An exposed phenylalanine, jutting from a helix of a HAD family phosphatase from the FCB group, marked the site covered by a 65-residue minibinder. All structures and outcomes described here were computed, and none was confirmed by experiment.

Target sequence: MLEAVIFDLDGTLVDSMGIWTKVDVEFLNKRNIPIPENLFTDIESGNSFIEIAEYFKKKFGLSETIFEIMNEWTEMVAKHYKTDVKLKPGVKEFLDFLKRKNVKMGVGTSNNEYLTKTVLTANGILEYFDAIVIGSNEIKGKPFPDIFLEAAKKLKVKPERCLVIEDVLVGVQAAKRANMKVFAVYDEYSEKDKKEIQKLADFFANDFAGIKRAVISEYF

Starting binder: SREEEKERLLRLIYELARGPDPEKMKEAEELFDRLSEEERREVFAEAREAFEESGFFAFYGAPYR

Co-folded model of the target and the binder:
Amino acid sequence: MLEAVIFDLDGTLVDSMGIWTKVDVEFLNKRNIPIPENLFTDIESGNSFIEIAEYFKKKFGLSETIFEIMNEWTEMVAKHYKTDVKLKPGVKEFLDFLKRKNVKMGVGTSNNEYLTKTVLTANGILEYFDAIVIGSNEIKGKPFPDIFLEAAKKLKVKPERCLVIEDVLVGVQAAKRANMKVFAVYDEYSEKDKKEIQKLADFFANDFAGIKRAVISEYF
Amino acid sequence: SREEEKERLLRLIYELARGPDPEKMKEAEELFDRLSEEERREVFAEAREAFEESGFFAFYGAPYR
């Protein structure tokens, strides 16, 4: 019996996985700074948000402080979340279906509270969710199960009665470690991990129409 | 003490990663400015460790590809 569905946010509910790259390009373009060939390779090397801000400040001789840079990036992402980051196709229909079936809904995200509420409000879906769990220094992030276990706790549903919807390998791993079923949905930013995701997830679909069909087949 | 300032800056980094706050940003800038480059690297290293464990900073600095 399915009592709750817990969603990841970025790359699952909303088409947002490319936003930070887009913002990096926009940040430099507004300053008439050419995009260096190796910019994204340098950023990829596991640097934190603050380290990337320091890298930009030094590399491009910016007069802003690193905290001003971080704030500008965050507001640029928030603007995109408000205006042009949309729900993945079929999400609204699936949320409406779950609501008609009285299935509880939650969000478990590594994103921050500000951006999470911004994008859910802008897309008109905030009110669907009975629980929203964000990452913090007190809740271990994916691939640890903590975010999903906390969401289930807030929904007052046992993990065995929960389904997670995810798009990335670490999120699928987190759901399995939470003793939950997980249906994975395709996102182009996870293509490199697709085989591993397909092996580990309880189901994989290219879109939410496929997710909905599988939920109906499995649970209804 | 210097260790207390590093701890305070680290907490402010976590709080600011949750969303903007002008007063916290100003305090973080002041603390950051007082630290040496080596002390800043120590704060960054601790933030990175928390980032890897929590996944929180991953979305703030989401993979660039």

That phenylalanine, target F67, lay against the binder's second helix. The first and third helices met target I50, and the C-terminal loop reached target W20. Each round mutated the binder's running best and was compared with it.

## Round 1

R to D at position 18, with F to Y at position 32, was predicted to improve binding, and both were kept. In helix 1, D18 gave up the arginine's salt bridge to target E113. In helix 2, Y32 stayed against target I66 and F67 and added a hydrogen bond to E54. The new hydroxyl was a plausible benefit, although neither mutation was tested alone.

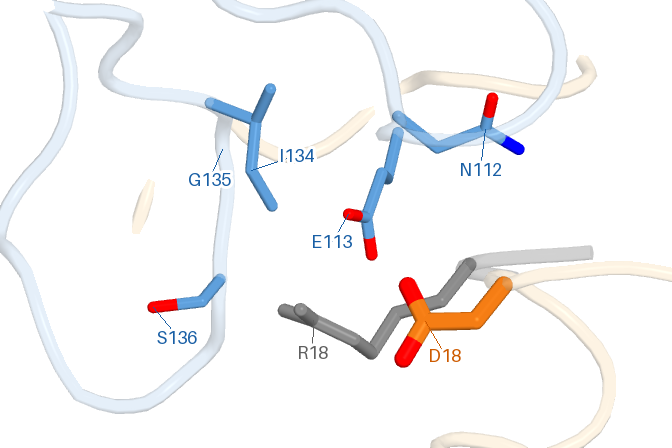
R to D at position 18 near target N112 and E113, with the old side chain gray, the new one orange and target residues blue. Throughout, dashed lines are the polar contacts of just the one model drawn; the text goes by what most predictions agree on, which may be fewer bonds.

## Round 2

F to L at position 59 left computed binding about level and was not kept. The loop phenylalanine had only grazed target W20, F49 and T74. In a shifted pose, leucine rested against target D10 and W20 to no evident advantage.

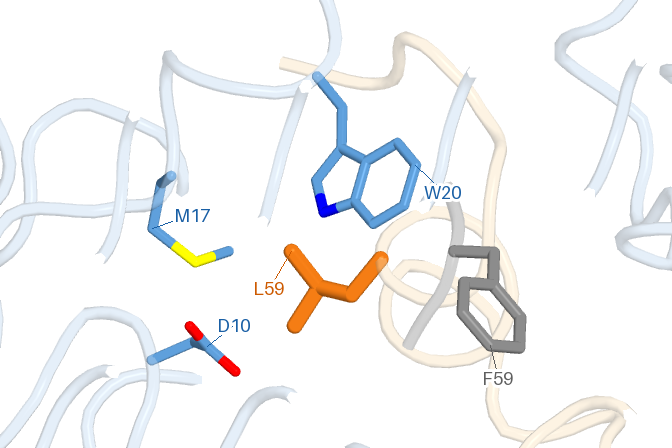
F to L at position 59 near target D10, M17 and W20, with the old binder laid onto the new pose.

## Round 3

E to V at position 29 and E to R at position 52 were together disfavored by the calculation and dropped. Binder E29 had hydrogen-bonded to target T65, while E52 scarcely reached target G46. The mutant could not be placed reliably, so its contacts offered no explanation.

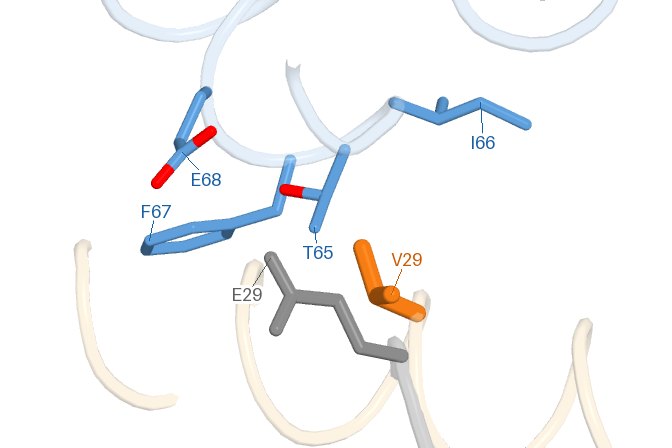
E to V at position 29 near target T65, F67 and E68.

## Round 4

E to D at position 29, R to Q at position 48 and E to M at position 52 were predicted to be tolerated, leaving the running best unchanged. Binder D29 added a hydrogen bond to the backbone of target F67, Q48 lacked the arginine's salt bridge to target E51, and M52 made no lasting contact. Gain and loss may have cancelled.

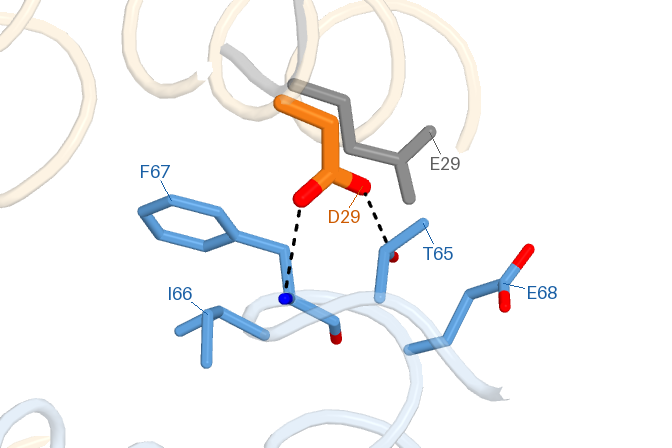
E to D at position 29 near target T65 and F67.

## Round 5

E to N at position 29 made little difference to predicted binding and was set aside. Asparagine preserved the hydrogen bond to target T65 and removed a negative charge near target E68, suggesting that this repulsion had cost little.

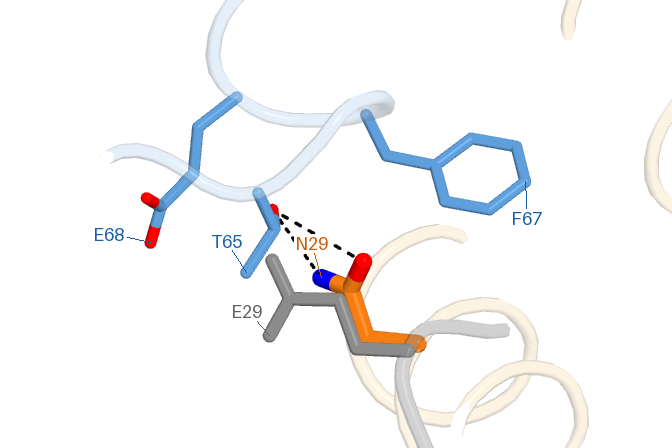
E to N at position 29 near target T65, F67 and E68.

## Round 6

With M to A at position 25, computed binding went up, giving a new running best. The helix 2 methionine had touched target F67 and N71, whereas alanine touched only F67. The pose shifted, bringing binder L9 onto target F67 and binder P20 onto target N71 and E75. The smaller side chain probably let its neighbors settle against the target helix.

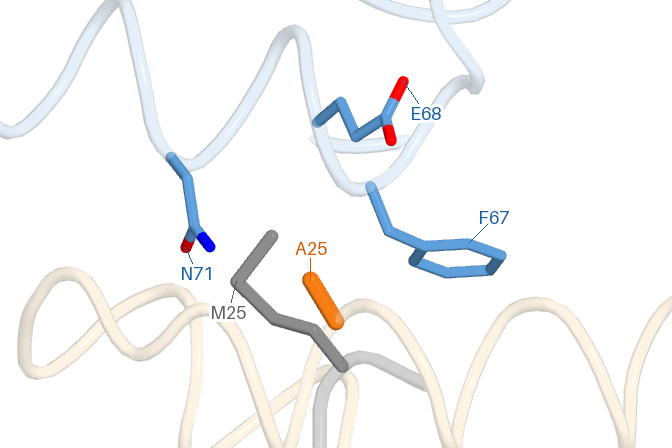
M to A at position 25 near target F67 and N71.

## Round 7

G to A at position 19, with E to N at position 29, was predicted to be advantageous, and both were carried forward. In the loop after helix 1, A19 rested on target Y114, which glycine had merely brushed. Binder N29 retained contact with target T65 and F67. The added methyl may have helped, but asparagine alone had been tested only before the pose shifted.

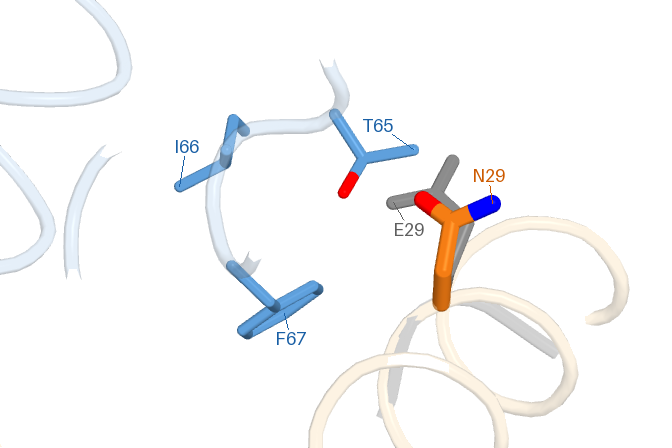
E to N at position 29 near target T65, I66 and F67.

## Round 8

After L to F at position 16 and E to D at position 53, predicted binding was much weaker, and neither was kept. Binder L16 had leaned on target F67, but F16 met M70 and N71, and binder P20 lost target N71 and E75. D53 preserved the backbone hydrogen bond to target G141. The larger ring may have crowded out the neighboring loop.

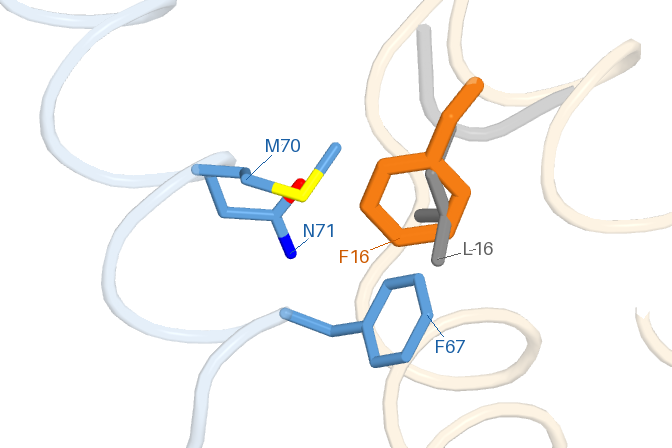
L to F at position 16 near target F67, M70 and N71.

## Round 9

The calculation favored E to R at position 53, which joined the running best. Both residues bonded to target G141 through the backbone, so direct contacts did not explain the gain. A positive charge at the end of helix 3 may have suited this acid-rich target.

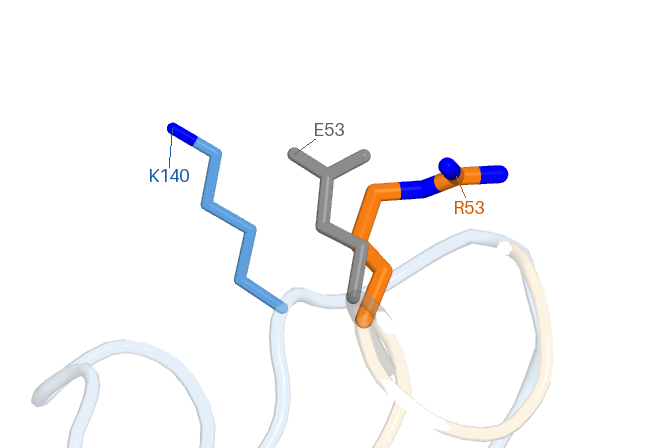
E to R at position 53 near target K140.

## Round 10

Y to R at position 64 was predicted to be tolerated but was not adopted. Tyrosine's contact with target M17 gave way to glancing contacts with W20, I43 and E44, implying that this nearly terminal position contributed little.

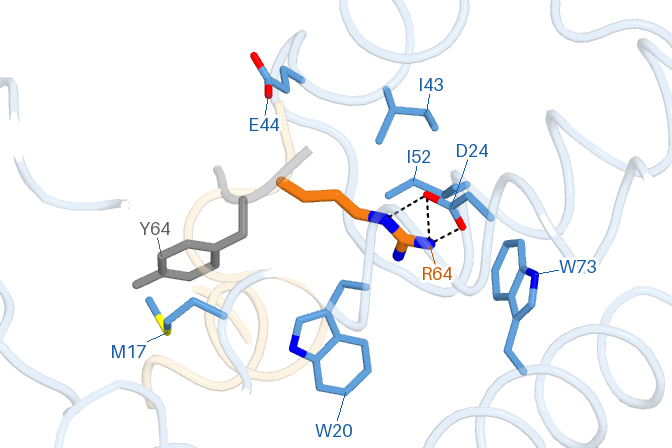
Y to R at position 64 near target M17, W20, I43 and E44.

## Round 11

N to E at position 29, Y to R at position 60 and A to R at position 62 were predicted to impair binding and were discarded. Binder Y60 had lain against target W20, F49 and L115 and hydrogen-bonded to N111 and N112, whereas R60 hardly engaged. Binder E29 kept the existing contacts, and R62 gained a salt bridge to target D24, apparently too little compensation.

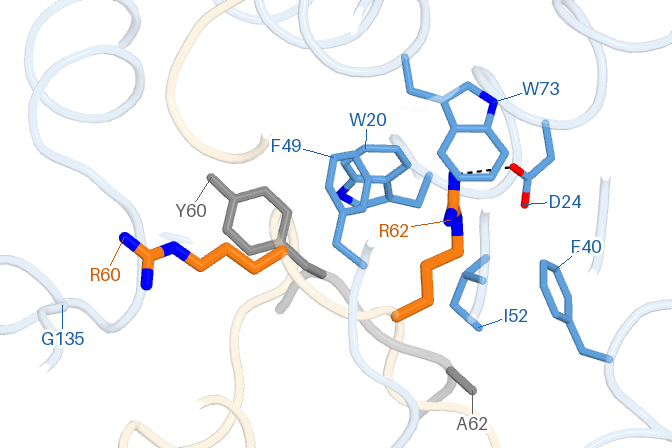
Y to R at position 60 and A to R at position 62 near target W20, D24 and F49.

## Round 12

With F to L at position 44, R to K at position 48 and F to W at position 57, computed binding went down sharply, and the running best stood. Binder L44 kept target I50 but lost E54. K48 held the salt bridge to target E51 without the hydrogen bond to G46, and W57 largely abandoned the target's G46 to S48 loop. These conservative mutations seemingly spoiled a close fit, though their shares were unresolved.

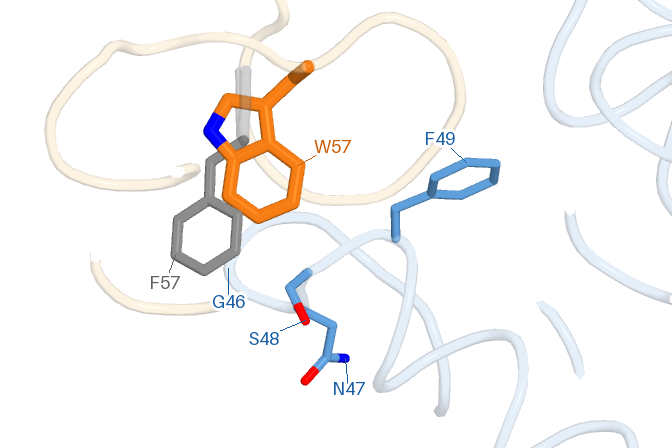
F to W at position 57 near target G46, N47 and S48.

## Round 13

Y to L at position 14, A to R at position 58 and Y to R at position 64 made predicted binding stronger, and all were kept. The pose shifted, and binder L14 and R64 lost the tyrosines' contacts with target N137 and M17. Where alanine had made no stable contact, R58 lay along target W20, F49, I52 and W73 and formed a salt bridge with D24. A long side chain with a charged tip suited this hydrophobic patch beside an acid, a likely explanation that no variant isolated.

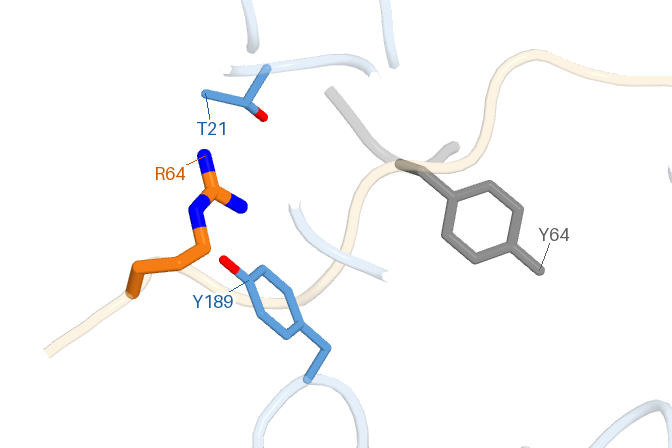
Y to R at position 64 near target T21 and Y189, with the old binder laid onto the new pose.

## Round 14

G to S at position 55 was predicted to be damaging and was dropped. Glycine had skimmed target S110 and G141, while serine contacted G141 and hydrogen-bonded to the K142 backbone. However, the pose moved, and binder R58 lost target W20, D24 and F49. Glycine may have permitted the loop shape that positioned R58.

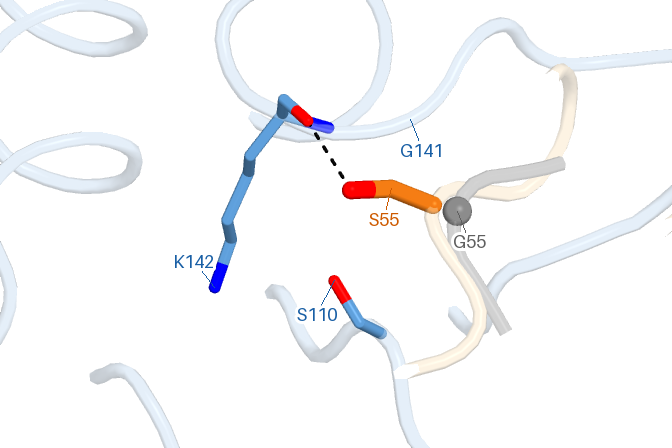
G to S at position 55 near target S110, G141 and K142.

## Round 15

N to D at position 29, Y to F at position 32 and R to K at position 53 sent computed binding down and were not retained. Binder D29 hydrogen-bonded to target T65 but put negative charge near E68, F32 lost target I66, and K53 added a hydrogen bond to target N137. Binder P20 also left target N71 and Y114, so scattered losses may have outweighed the new bonds.

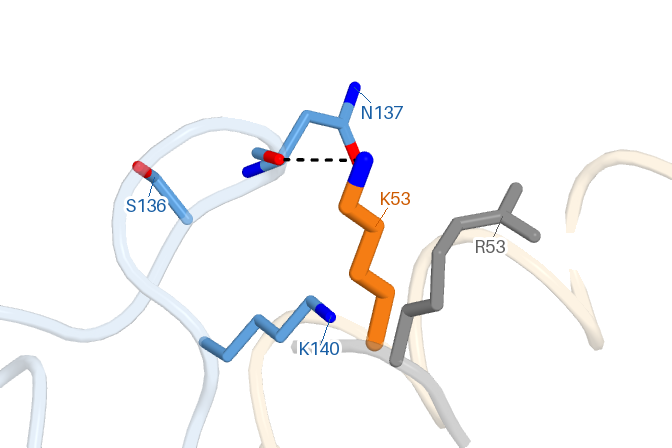
R to K at position 53 near target S136, N137 and K140.

## Round 16

A to P at position 28 and F to R at position 59 were strongly disfavored by the calculation and discarded. Binder P28 still touched target F67, but proline could have strained helix 2. R59 traded the phenylalanine's contacts with target D10, M17 and I19 for a salt bridge to D24, while binder Y60 lost its hydrogen bond to that acid, suggesting competition for it.

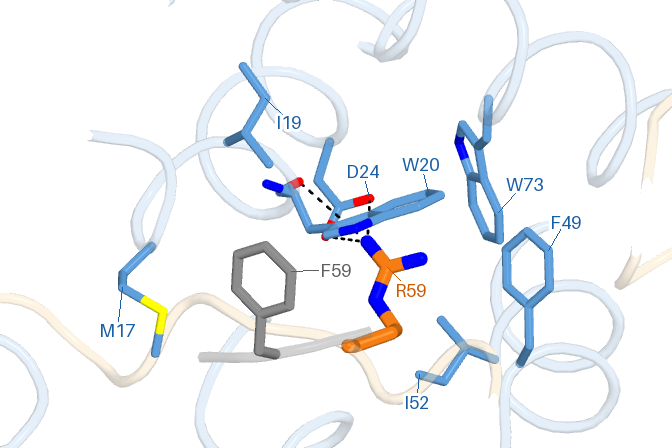
F to R at position 59 near target M17, I19, W20 and D24.

## Round 17

R to Q at position 48 weakened predicted binding and was not kept. Arginine had formed a salt bridge with target E51 and hydrogen bonds with G46 and N47, whereas the shorter, neutral glutamine scarcely reached the surface. Its tolerance in round 4 may have reflected the accompanying mutations, or an earlier pose in which arginine lacked those hydrogen bonds.

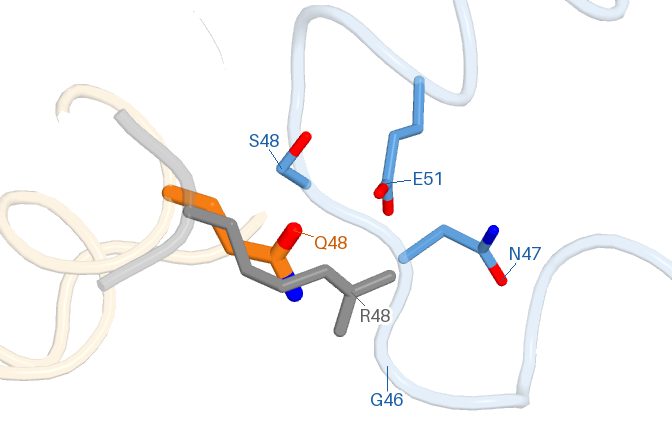
R to Q at position 48 near target G46, N47 and E51.

## The final design

The overall best came from round 13, with a confidently modelled interface and far stronger predicted binding than the start. It carried L14, D18, A19, A25, N29, Y32, R53, R58 and R64.

Final binder: SREEEKERLLRLILELADAPDPEKAKEANELYDRLSEEERREVFAEAREAFERSGFFRFYGAPRR

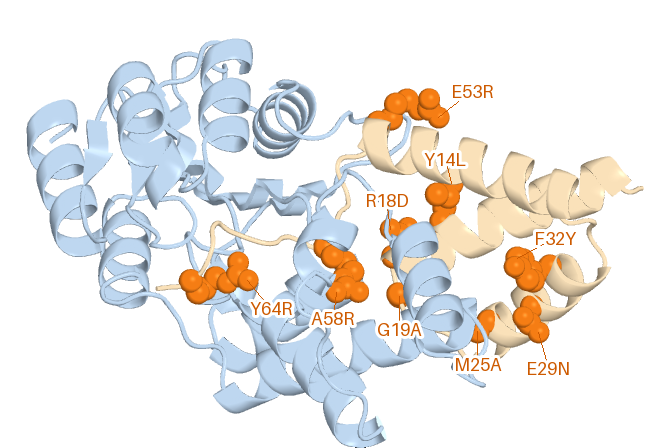
The final complex, with the target pale blue, the binder pale orange and side chains that differ from the start as orange spheres.

## What the predictions favored

The predictions favored surrounding target F67 with aliphatic binder residues at positions 9, 13 and 16, alanines at 25 and 28, and tyrosine at 32, while binder A19 and P20 covered target Y114. Position 29 accepted E, D or N, depending on context. Helix 3 did best with F44 against target I50, arginine at 48 for target E51, and arginine at 53.

In the binder's C-terminal loop, the favored arrangement combined glycine at 55, phenylalanine at 57, arginine at 58 reaching target D24, and aromatic residues at 59 and 60 around target W20. The clearest mutations to avoid were serine at 55 and glutamine at 48 in the final pose. Extra bulk at 16 or 57, proline at 28 and arginine at 59 or 60 were also disfavored, although each was tested only in combination.